Biochemist: The target is the copper homeostasis protein CutC from Paenibacillus: MILEVIATCAEDAVVAEAHGADRLELVTAVTEGGLTPGIGLVRQVVKSVNIPVHVMVRPHSRSFLYSEADIRTMEEEARAIEDAGAAGIVFGALTADRRIDEAALARILAASGGMNVTFHRAFDELASLPQGLHTLLRRTPG

The starting minibinder is: MKTLEELKKKAKELAKELDLDSEAVMSVNAEDNDGGYDYASVFRPVKNEDGDKFEVFIMVFELPEQ

Predicted structure:
């Protein structure tokens, strides 16, 4: 099992690496459960450590139901995060009936450019965890 | 506050308890505490039919106080 440390600034990221973290998850707004950090922070952290950096892609904390505008924002952020040299993103999107938003997932996977993708705690809100896992294993066309 | 060395040991113990492989992840953060690590989330790898790898949330639990 690898140890990931959640960080919100470059200083904490460097300290985490020095103390033996295997990976970072970079977020902002921890009081909201973690949101997409600014691209300047992403670029700074990637340059400051040698361990892989995964970055939260989450535009707001109101829900895991995302509008078309939210999804377009998340696509742009995923592309910028890859360009910054991050190794992965952390993401989760649901439908109103608590299923995986497969259209959003397909768009975010396409925008991720081969980075690792983590489906975060939104997974725990699914109406059926076995059905949600089946959805991820099948992969939506896109 | 727990050291990252102690958390790595906890991660190895937890992987055995949950029958998880070396690619499983324990993610820790200091939330609303005096700089300690308060919570841990566990993720496991899954692979789709095309061979794409995801990491999927399994659980969250409270870490002991320092």
């Amino acid at each position: 099992m690898i140890l990931e440390v959640i960080a919100t600034c470059a200083e904490d990221a460097v300290v985490a690496e020095a103390h033996g973290a295997d990976r970072l998850e970079l977020v902002t707004a921890v009081t909201e459960g973690g949101l997409t950090p600014g691209i300047g922070l992403v670029r700074q952290v990637v340059k400051s450590v040698n361990i892989p950096v995964h970055v939260m892609v989450r535009p707001h904390s109101r829900s895991f139901l995302y509008s078309e505008a939210d999804i377009r924002t998340m696509e742009e952020e995923a592309r910028a995060i890859e360009d910054a040299g991050a190794a992965g993103i952390v993401f989760g999107a649901l439908t109103a009936d608590r299923r995986i938003d497969e259209a959003a997932l397909a768009r975010i996977l396409a925008a991720s450019g081969g980075m690792n993708v983590t489906f975060h705690r939104a997974f725990d809100e699914l109406a059926s965890l076995p059905q949600g896992l089946h959805t991820l294993l099948r992969r939506t066309p896109g | 506050m727990k050291t990252l060395e102690e958390l790595k040991k906890k991660a190895k113990e937890l992987a055995k308890e949950l029958d998880l492989d070396s690619e499983a992840v324990m993610s820790v953060n200091a939330e609303d505490n005096d700089g300690g690590y308060d919570y841990a989330s566990v993720f496991r790898p899954v692979k789709n039919e095309d061979g794409d790898k995801f990491e999927v949330f399994i659980m969250v639990f409270e870490l002991p106080e320092q």

Structural biologist: Every structure and binding outcome we discuss is computed, not measured.

Biochemist: The first candidate is Val25→Asn. This valine, in the binder's first strand, rests against target Ile2, Glu4 and Arg23. Tighter, looser or the same?

Structural biologist: Far looser, by prediction, with no reliable placement of the binder on the target. Valine favors strands and offers a nonpolar surface, and asparagine probably gives up both advantages.

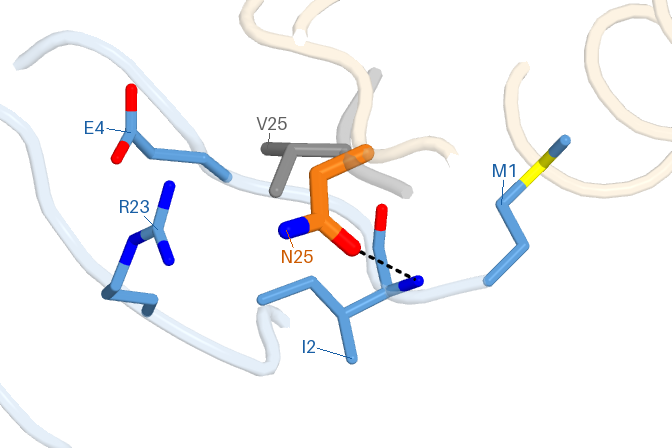
Val25→Asn beside target Met1, Ile2, Glu4 and Arg23, with the old side chain gray, the new one orange and target residues blue. In every panel, a dashed line is a polar contact in that particular model; the text follows the consensus of the predictions, so the two can differ.

Biochemist: Take Asp52→Lys + Glu55→Tyr, in the third strand. Asp52 has no stable partner, while Glu55 forms a salt bridge with target Arg23 and a hydrogen bond with Thr118. Enhancing, neutral or detrimental?

Structural biologist: Enhancing for predicted affinity, so this becomes the running best. Lys52 hydrogen-bonds to target Ser112 and the backbone of Gly113 and Met115. Tyr55 keeps the backbone pairing with target Val117 and Phe119, hydrogen-bonds to Arg23 and lies against Asn116 and Thr118. Lysine's reach may help, but this candidate cannot separate the swaps.

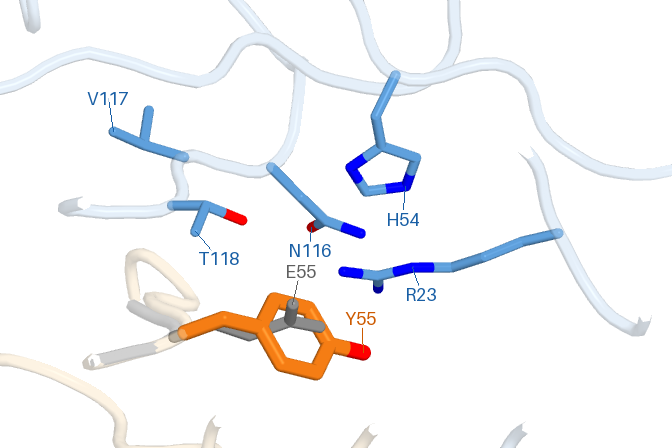
Glu55→Tyr among target Arg23, His54, Asn116, Val117 and Thr118.

Biochemist: Is Asn29→Met bad news? That loop asparagine touches target Ile6.

Structural biologist: No, the prediction is good news, and the swap is carried forward. Met29 reaches target Val30 as well as Ile6. A flexible, nonpolar side chain probably suits those hydrophobic neighbors better than a short amide.

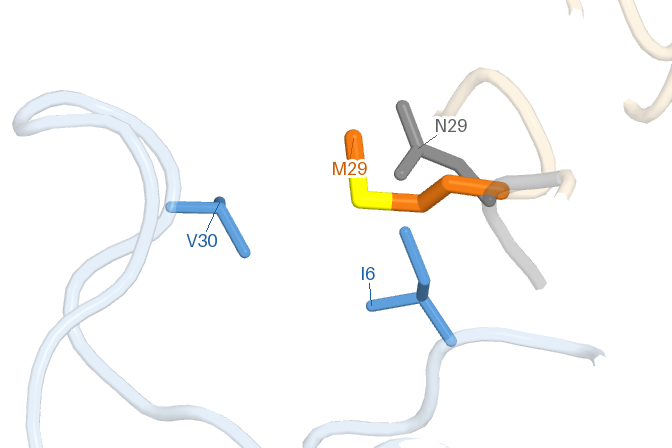
Asn29→Met with target Ile6 and Val30.

Biochemist: Does Ala24→Ser make a better binder? The alanine, in the loop before the first strand, touches target Met1 and pairs with the backbone of Ile2.

Structural biologist: No, a worse one in the model, so it is set aside. Serine makes the same contacts, which leaves the decline unexplained.

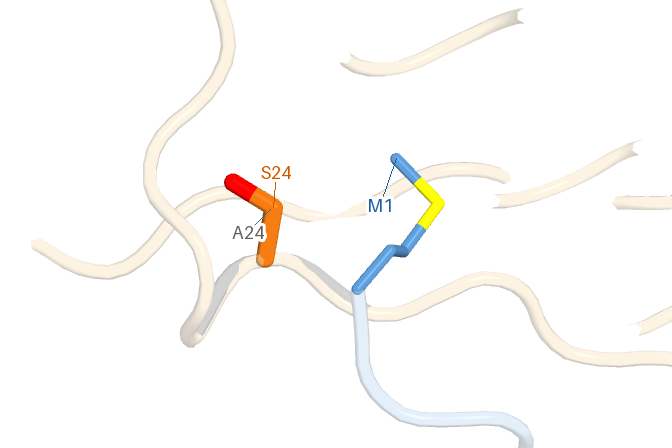
Ala24→Ser next to target Met1.

Biochemist: Would Arg44→Trp + Val56→Trp be a step backward? Arg44, in the second strand, grazes target Leu133, and Val56, in the third, sits against target Phe123 and Leu136.

Structural biologist: Yes, predicted binding worsens greatly. Trp44 finds no lasting partner, Trp56 only brushes target Phe119, and binder Val46 and Asn48 lose target Leu137. Tryptophan may be too bulky for the valine's niche, though either swap could be responsible.

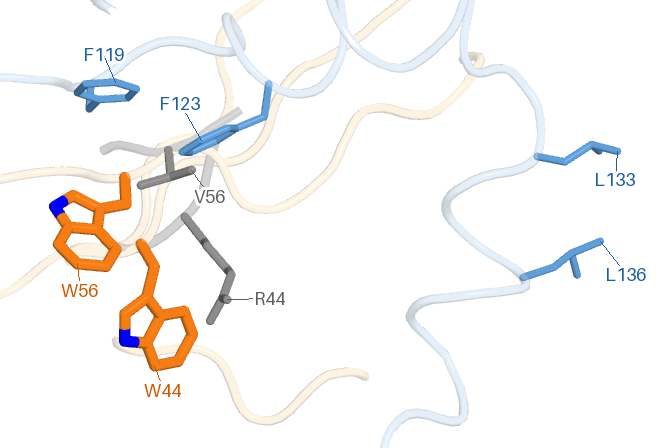
Arg44→Trp + Val56→Trp near target Phe119, Phe123, Leu133 and Leu136.

Biochemist: Binder Asn48, in the second strand, touches target Leu137 and hydrogen-bonds to Thr140. What is the verdict on Asn48→Gly?

Structural biologist: Looser, as computed. Glycine just skims target Pro141, and neighboring binder Glu49 loses its hold on target Leu137, Arg138 and Arg139. Removing the side chain may leave this stretch too flexible to stay aligned.

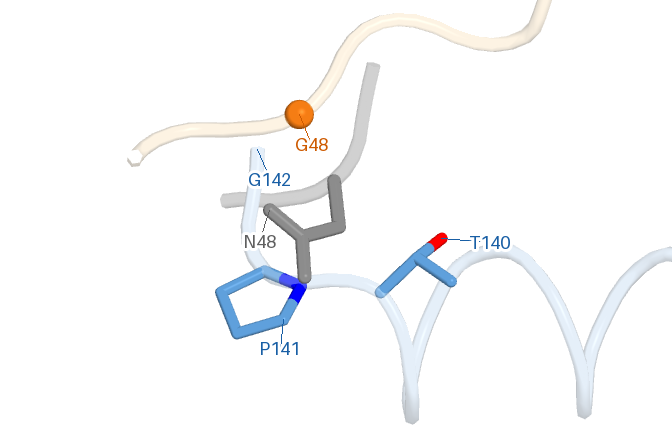
Asn48→Gly near target Thr140, Pro141 and Gly142, with the old binder laid onto the new pose.

Biochemist: How would you classify Met26→Arg + Phe43→Ile? Met26, in the first strand, lies against target Met1 and pairs with the backbone of Ile2 and Glu4. Phe43, in the second, touches target Thr118.

Structural biologist: Severely detrimental in the prediction, and no trustworthy bound arrangement emerges. A charge in methionine's nonpolar surroundings is a plausible cause, but losing the aromatic ring could also matter.

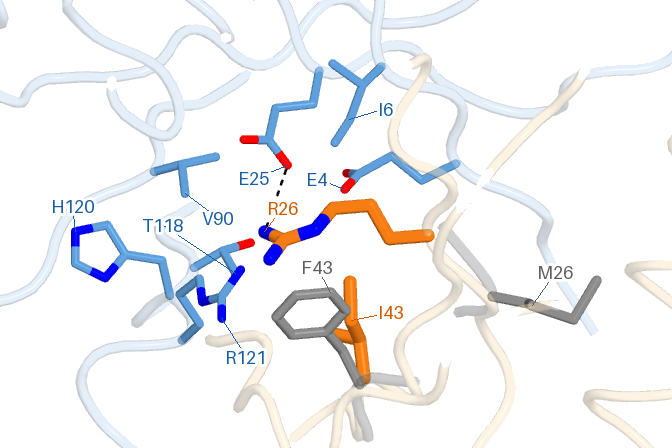
Met26→Arg + Phe43→Ile with target residues including Glu4, Ile6, Thr118 and His120.

Biochemist: Is Met26→Asn, replacing that same neighbor of target Met1, bad news on its own?

Structural biologist: Yes, very bad news for expected binding. Asparagine keeps the local contacts, but the binder's helix suffers: Leu4, Leu7 and Ala11 lose target Ala21, Leu3 and Met1, respectively. Methionine may fill a hydrophobic space that helps seat the helix.

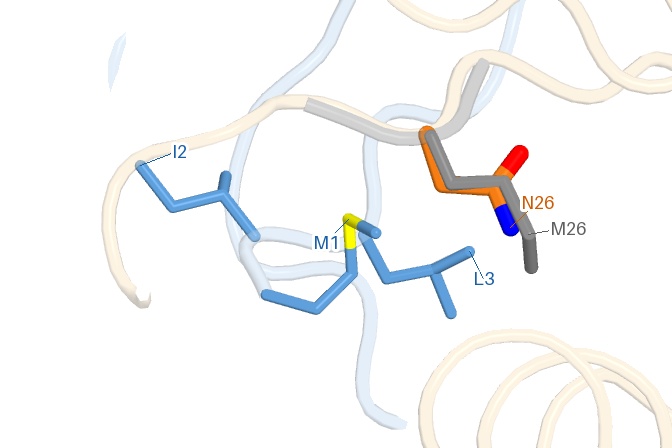
Met26→Asn alongside target Met1, Ile2 and Leu3.

Biochemist: Binder Phe54, in the third strand, leans on target Leu109 and Val117. Does Phe54→Ile improve the binder?

Structural biologist: Yes, it is predicted to, and it joins the running best. Ile54 retains only target Leu109, but binder Lys52 now touches that leucine too, and binder Val60 meets target Arg121. Binder Ser22 and Asn48 lose hydrogen bonds. A smaller, beta-branched side chain may let the strand settle more comfortably.

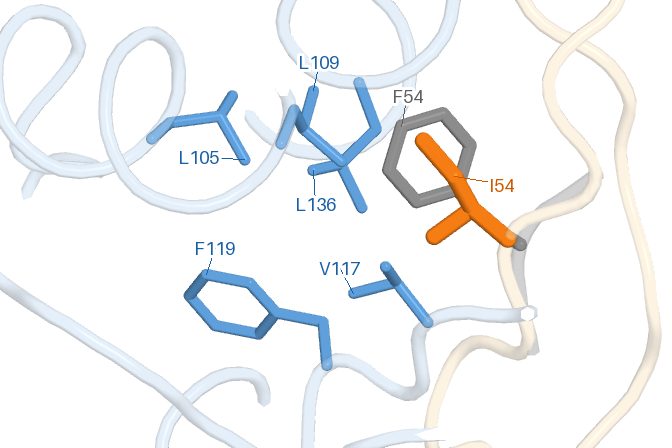
Phe54→Ile amid target Leu105, Leu109, Val117, Phe119 and Leu136.

Biochemist: Would Glu13→Lys be a step backward? This helix glutamate has no consistent contact with the target.

Structural biologist: Yes, modelled binding worsens. Lysine makes no steady contact either. Target Met1 gains a backbone bond to binder Ser22 and loses its packing with binder Ala24, which hardly explains the result. The charge reversal might act through the binder's own helix.

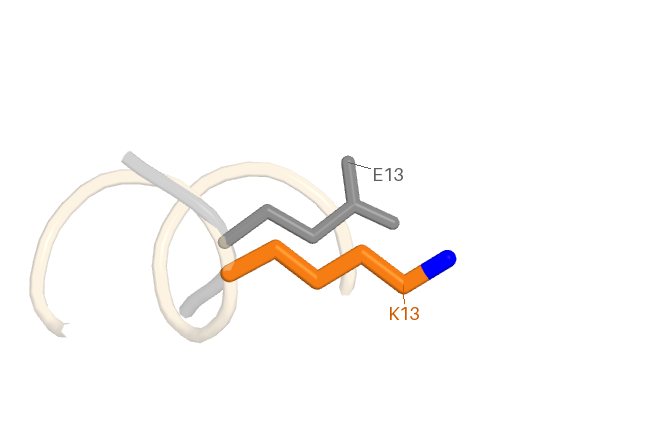
Glu13→Lys, with no target residue close enough to be drawn.

Biochemist: Back at the methionine resting on target Met1, is Met26→Gln tighter, looser or the same?

Structural biologist: Much looser, the model says. The local contacts survive, although binder Leu4 loses target Ala21. Glutamine is close to methionine in length, so I infer that the position needs nonpolar character as well as reach.

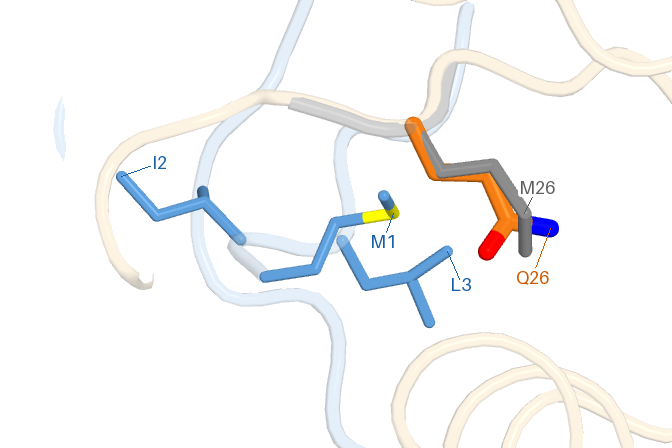
Met26→Gln beside target Met1, Ile2 and Leu3.

Biochemist: Classify Phe57→His. This third-strand residue pairs with the backbone of target Phe119 and rests on His120, Arg121 and Asp124.

Structural biologist: Detrimental to computed affinity. Histidine keeps those contacts and even adds a hydrogen bond to target Asp124. That bond may not repay the cost of stripping water from a smaller, more polar ring.

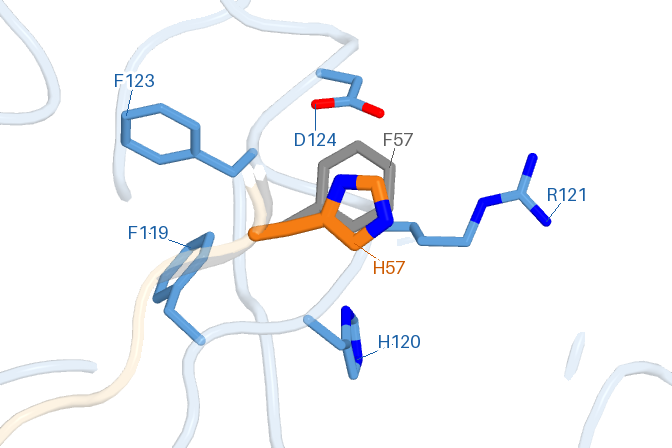
Phe57→His with target Phe119, His120, Arg121, Phe123 and Asp124.

Biochemist: Is Lys10→Phe + Ala24→Ser bad news? Lys10, in the helix, has no regular target partner, and Ala24 still contacts target Met1 and Ile2.

Structural biologist: No, it is good news for predicted binding, and both swaps enter the running best. Phe10 has no regular partner either, and Ser24 repeats alanine's contacts, so the interface offers no clear explanation. Serine alone was unfavorable in an earlier background, which hints at an indirect benefit from Phe10, but that swap is never seen alone.

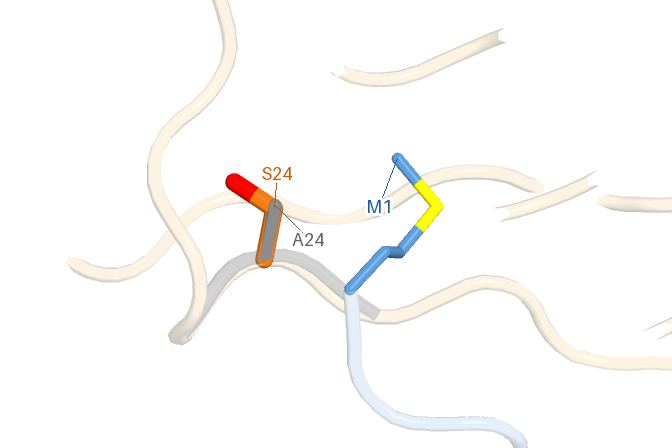
Ala24→Ser beside target Met1.

Biochemist: Does Met26→Tyr + Asp50→Gln make a better binder? Met26 sits on target Met1, while loop residue Asp50 forms a salt bridge with target Arg139 and hydrogen-bonds to Thr140.

Structural biologist: No, a far worse one by prediction. Tyr26 still touches target Met1, but binder Ala15 and Leu20 no longer do. Gln50 stays against target Arg139 and Thr140 without the salt bridge. Crowding by the ring seems plausible, though the lost charge may contribute.

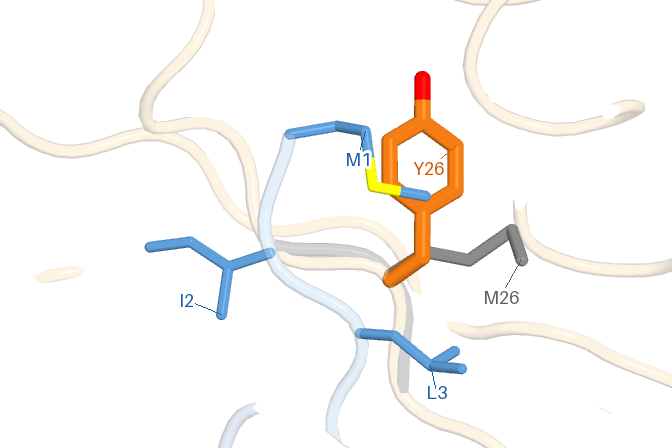
Met26→Tyr near target Met1, Ile2 and Leu3.

Biochemist: Would Ser27→Asp + Asp50→Glu be a step backward? Ser27, in the first strand, hydrogen-bonds to target Glu4, and Asp50 holds target Arg139 and Thr140.

Structural biologist: No, predicted binding stands about still, and the running best stays. Asp27 touches target Glu4 and Ile6, with its charge near the like charges of Glu4 and Glu25. Glu50 merely rests on target Arg139. New contacts from binder Val28 to target Leu3 and binder Phe43 to target His120 may offset those apparent costs.

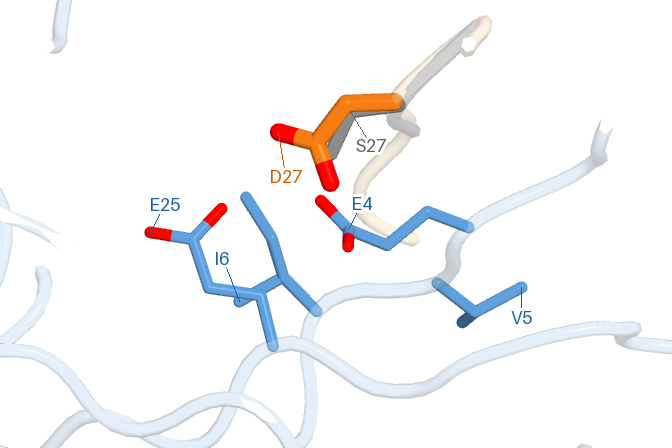
Ser27→Asp among target Glu4, Val5, Ile6 and Glu25.

Biochemist: Give a verdict on the reversal Tyr55→Glu. The tyrosine's side chain contacts target Arg23, Asn116 and Thr118.

Structural biologist: About the same modelled binding, so tyrosine stays. Glutamate recovers its salt bridge to target Arg23 and hydrogen bond to Thr118, and the backbone pairing persists. Either residue seems to serve, suggesting that Lys52 supplied the earlier paired gain, although the background has since changed.

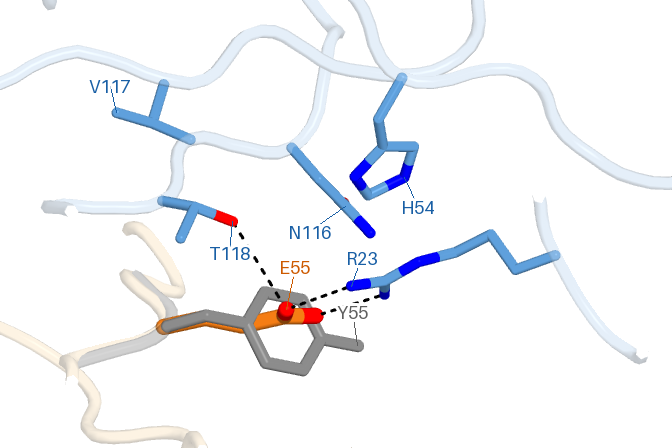
Tyr55→Glu with target Arg23, His54, Asn116, Val117 and Thr118.

Biochemist: Binder Leu7, in the helix, meets target Leu3. Is Leu7→Phe enhancing, neutral or detrimental?

Structural biologist: Strongly detrimental to expected affinity. Phenylalanine still touches target Leu3, so the contacts do not account for the drop. Perhaps a rigid ring fits poorly in a space suited to leucine.

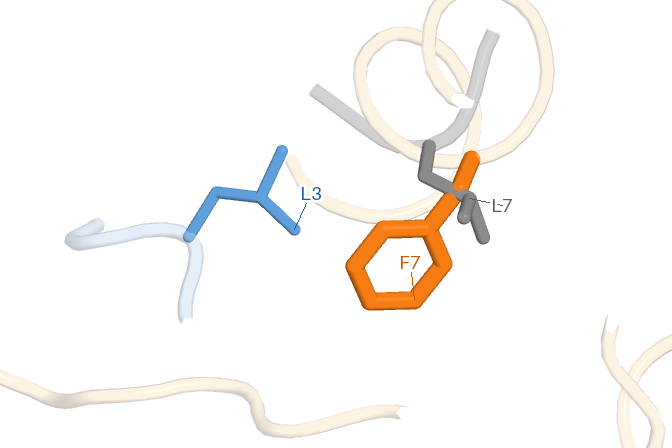
Leu7→Phe next to target Leu3.

Biochemist: Is Ser27→Leu + Phe57→Tyr bad news? The serine bonds to target Glu4, and the ring lies on target His120, Arg121 and Asp124.

Structural biologist: Neither good nor bad in the prediction, and the pair is not kept. Leu27 trades the hydrogen bond for packing against target Glu4, Ile6 and Glu25, while Tyr57 preserves phenylalanine's contacts. Both look tolerated, unless opposing effects cancel.

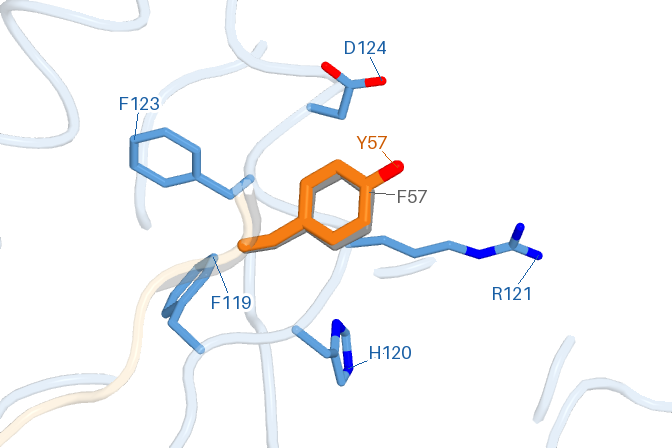
Phe57→Tyr amid target Phe119, His120, Arg121, Phe123 and Asp124.

Biochemist: Does Lys8→Leu make a better binder? This helix lysine touches target Leu3, hydrogen-bonds to the backbone of Gly20 and forms a salt bridge with Asp22.

Structural biologist: No, a much worse one, as computed. Leucine touches target Leu3 and His19 but makes neither polar link. Binder Leu4 and Leu7 lose target Leu3, and binder Ala11 loses target Met1. The lysine's charged tip probably holds the helix in position.

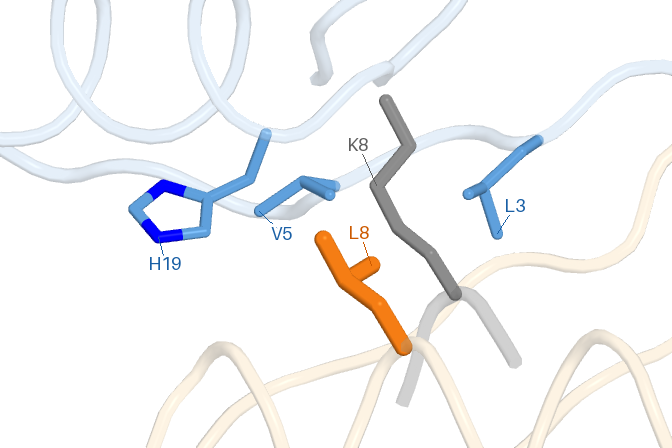
Lys8→Leu near target Leu3, Val5 and His19, with the old binder laid onto the new pose.

Biochemist: Which design is best overall?

Structural biologist: The one carrying Lys10→Phe + Ala24→Ser + Asn29→Met + Asp52→Lys + Phe54→Ile + Glu55→Tyr. It is predicted to bind far better than the start, with a confidently modelled interface.

Its sequence is: MKTLEELKKFAKELAKELDLDSESVMSVMAEDNDGGYDYASVFRPVKNEDGKKIYVFIMVFELPEQ

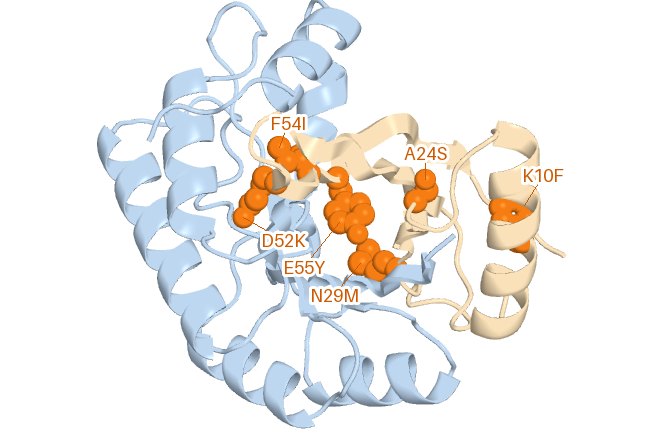
The whole final complex, with the target pale blue, the binder pale orange and side chains that differ from the start as orange spheres.

Biochemist: What does this target want from a binder?

Structural biologist: The predictions favor backbone pairing along two target stretches: binder residues 24 to 28 with target Ile2, Glu4 and Ile6, and binder residues 55 and 57 with target Val117 and Phe119. Around these they favor nonpolar side chains of fitting size. On the binder, that means Leu7 against target Leu3, Val25 against Ile2, Met26 against Met1, Met29 against Ile6 and Val30, and Ile54 against Leu109. Position 56 probably needs to stay compact, and position 57 suits phenylalanine or perhaps tyrosine.

Among polar residues, they favor binder Lys8 reaching target Gly20 and Asp22, and probably binder Lys52 reaching target Ser112 and the following loop. Binder position 55 accepts tyrosine or glutamate opposite target Arg23, while 27 and 50 appear adaptable, judging only from paired swaps.

They disfavor amides at binder positions 25 and 26, phenylalanine at 7, leucine at 8, lysine at 13, glycine at 48 and histidine at 57. Every candidate that replaces Met26 fares far worse, even when its backbone bonds survive, so the predictions favor keeping that methionine.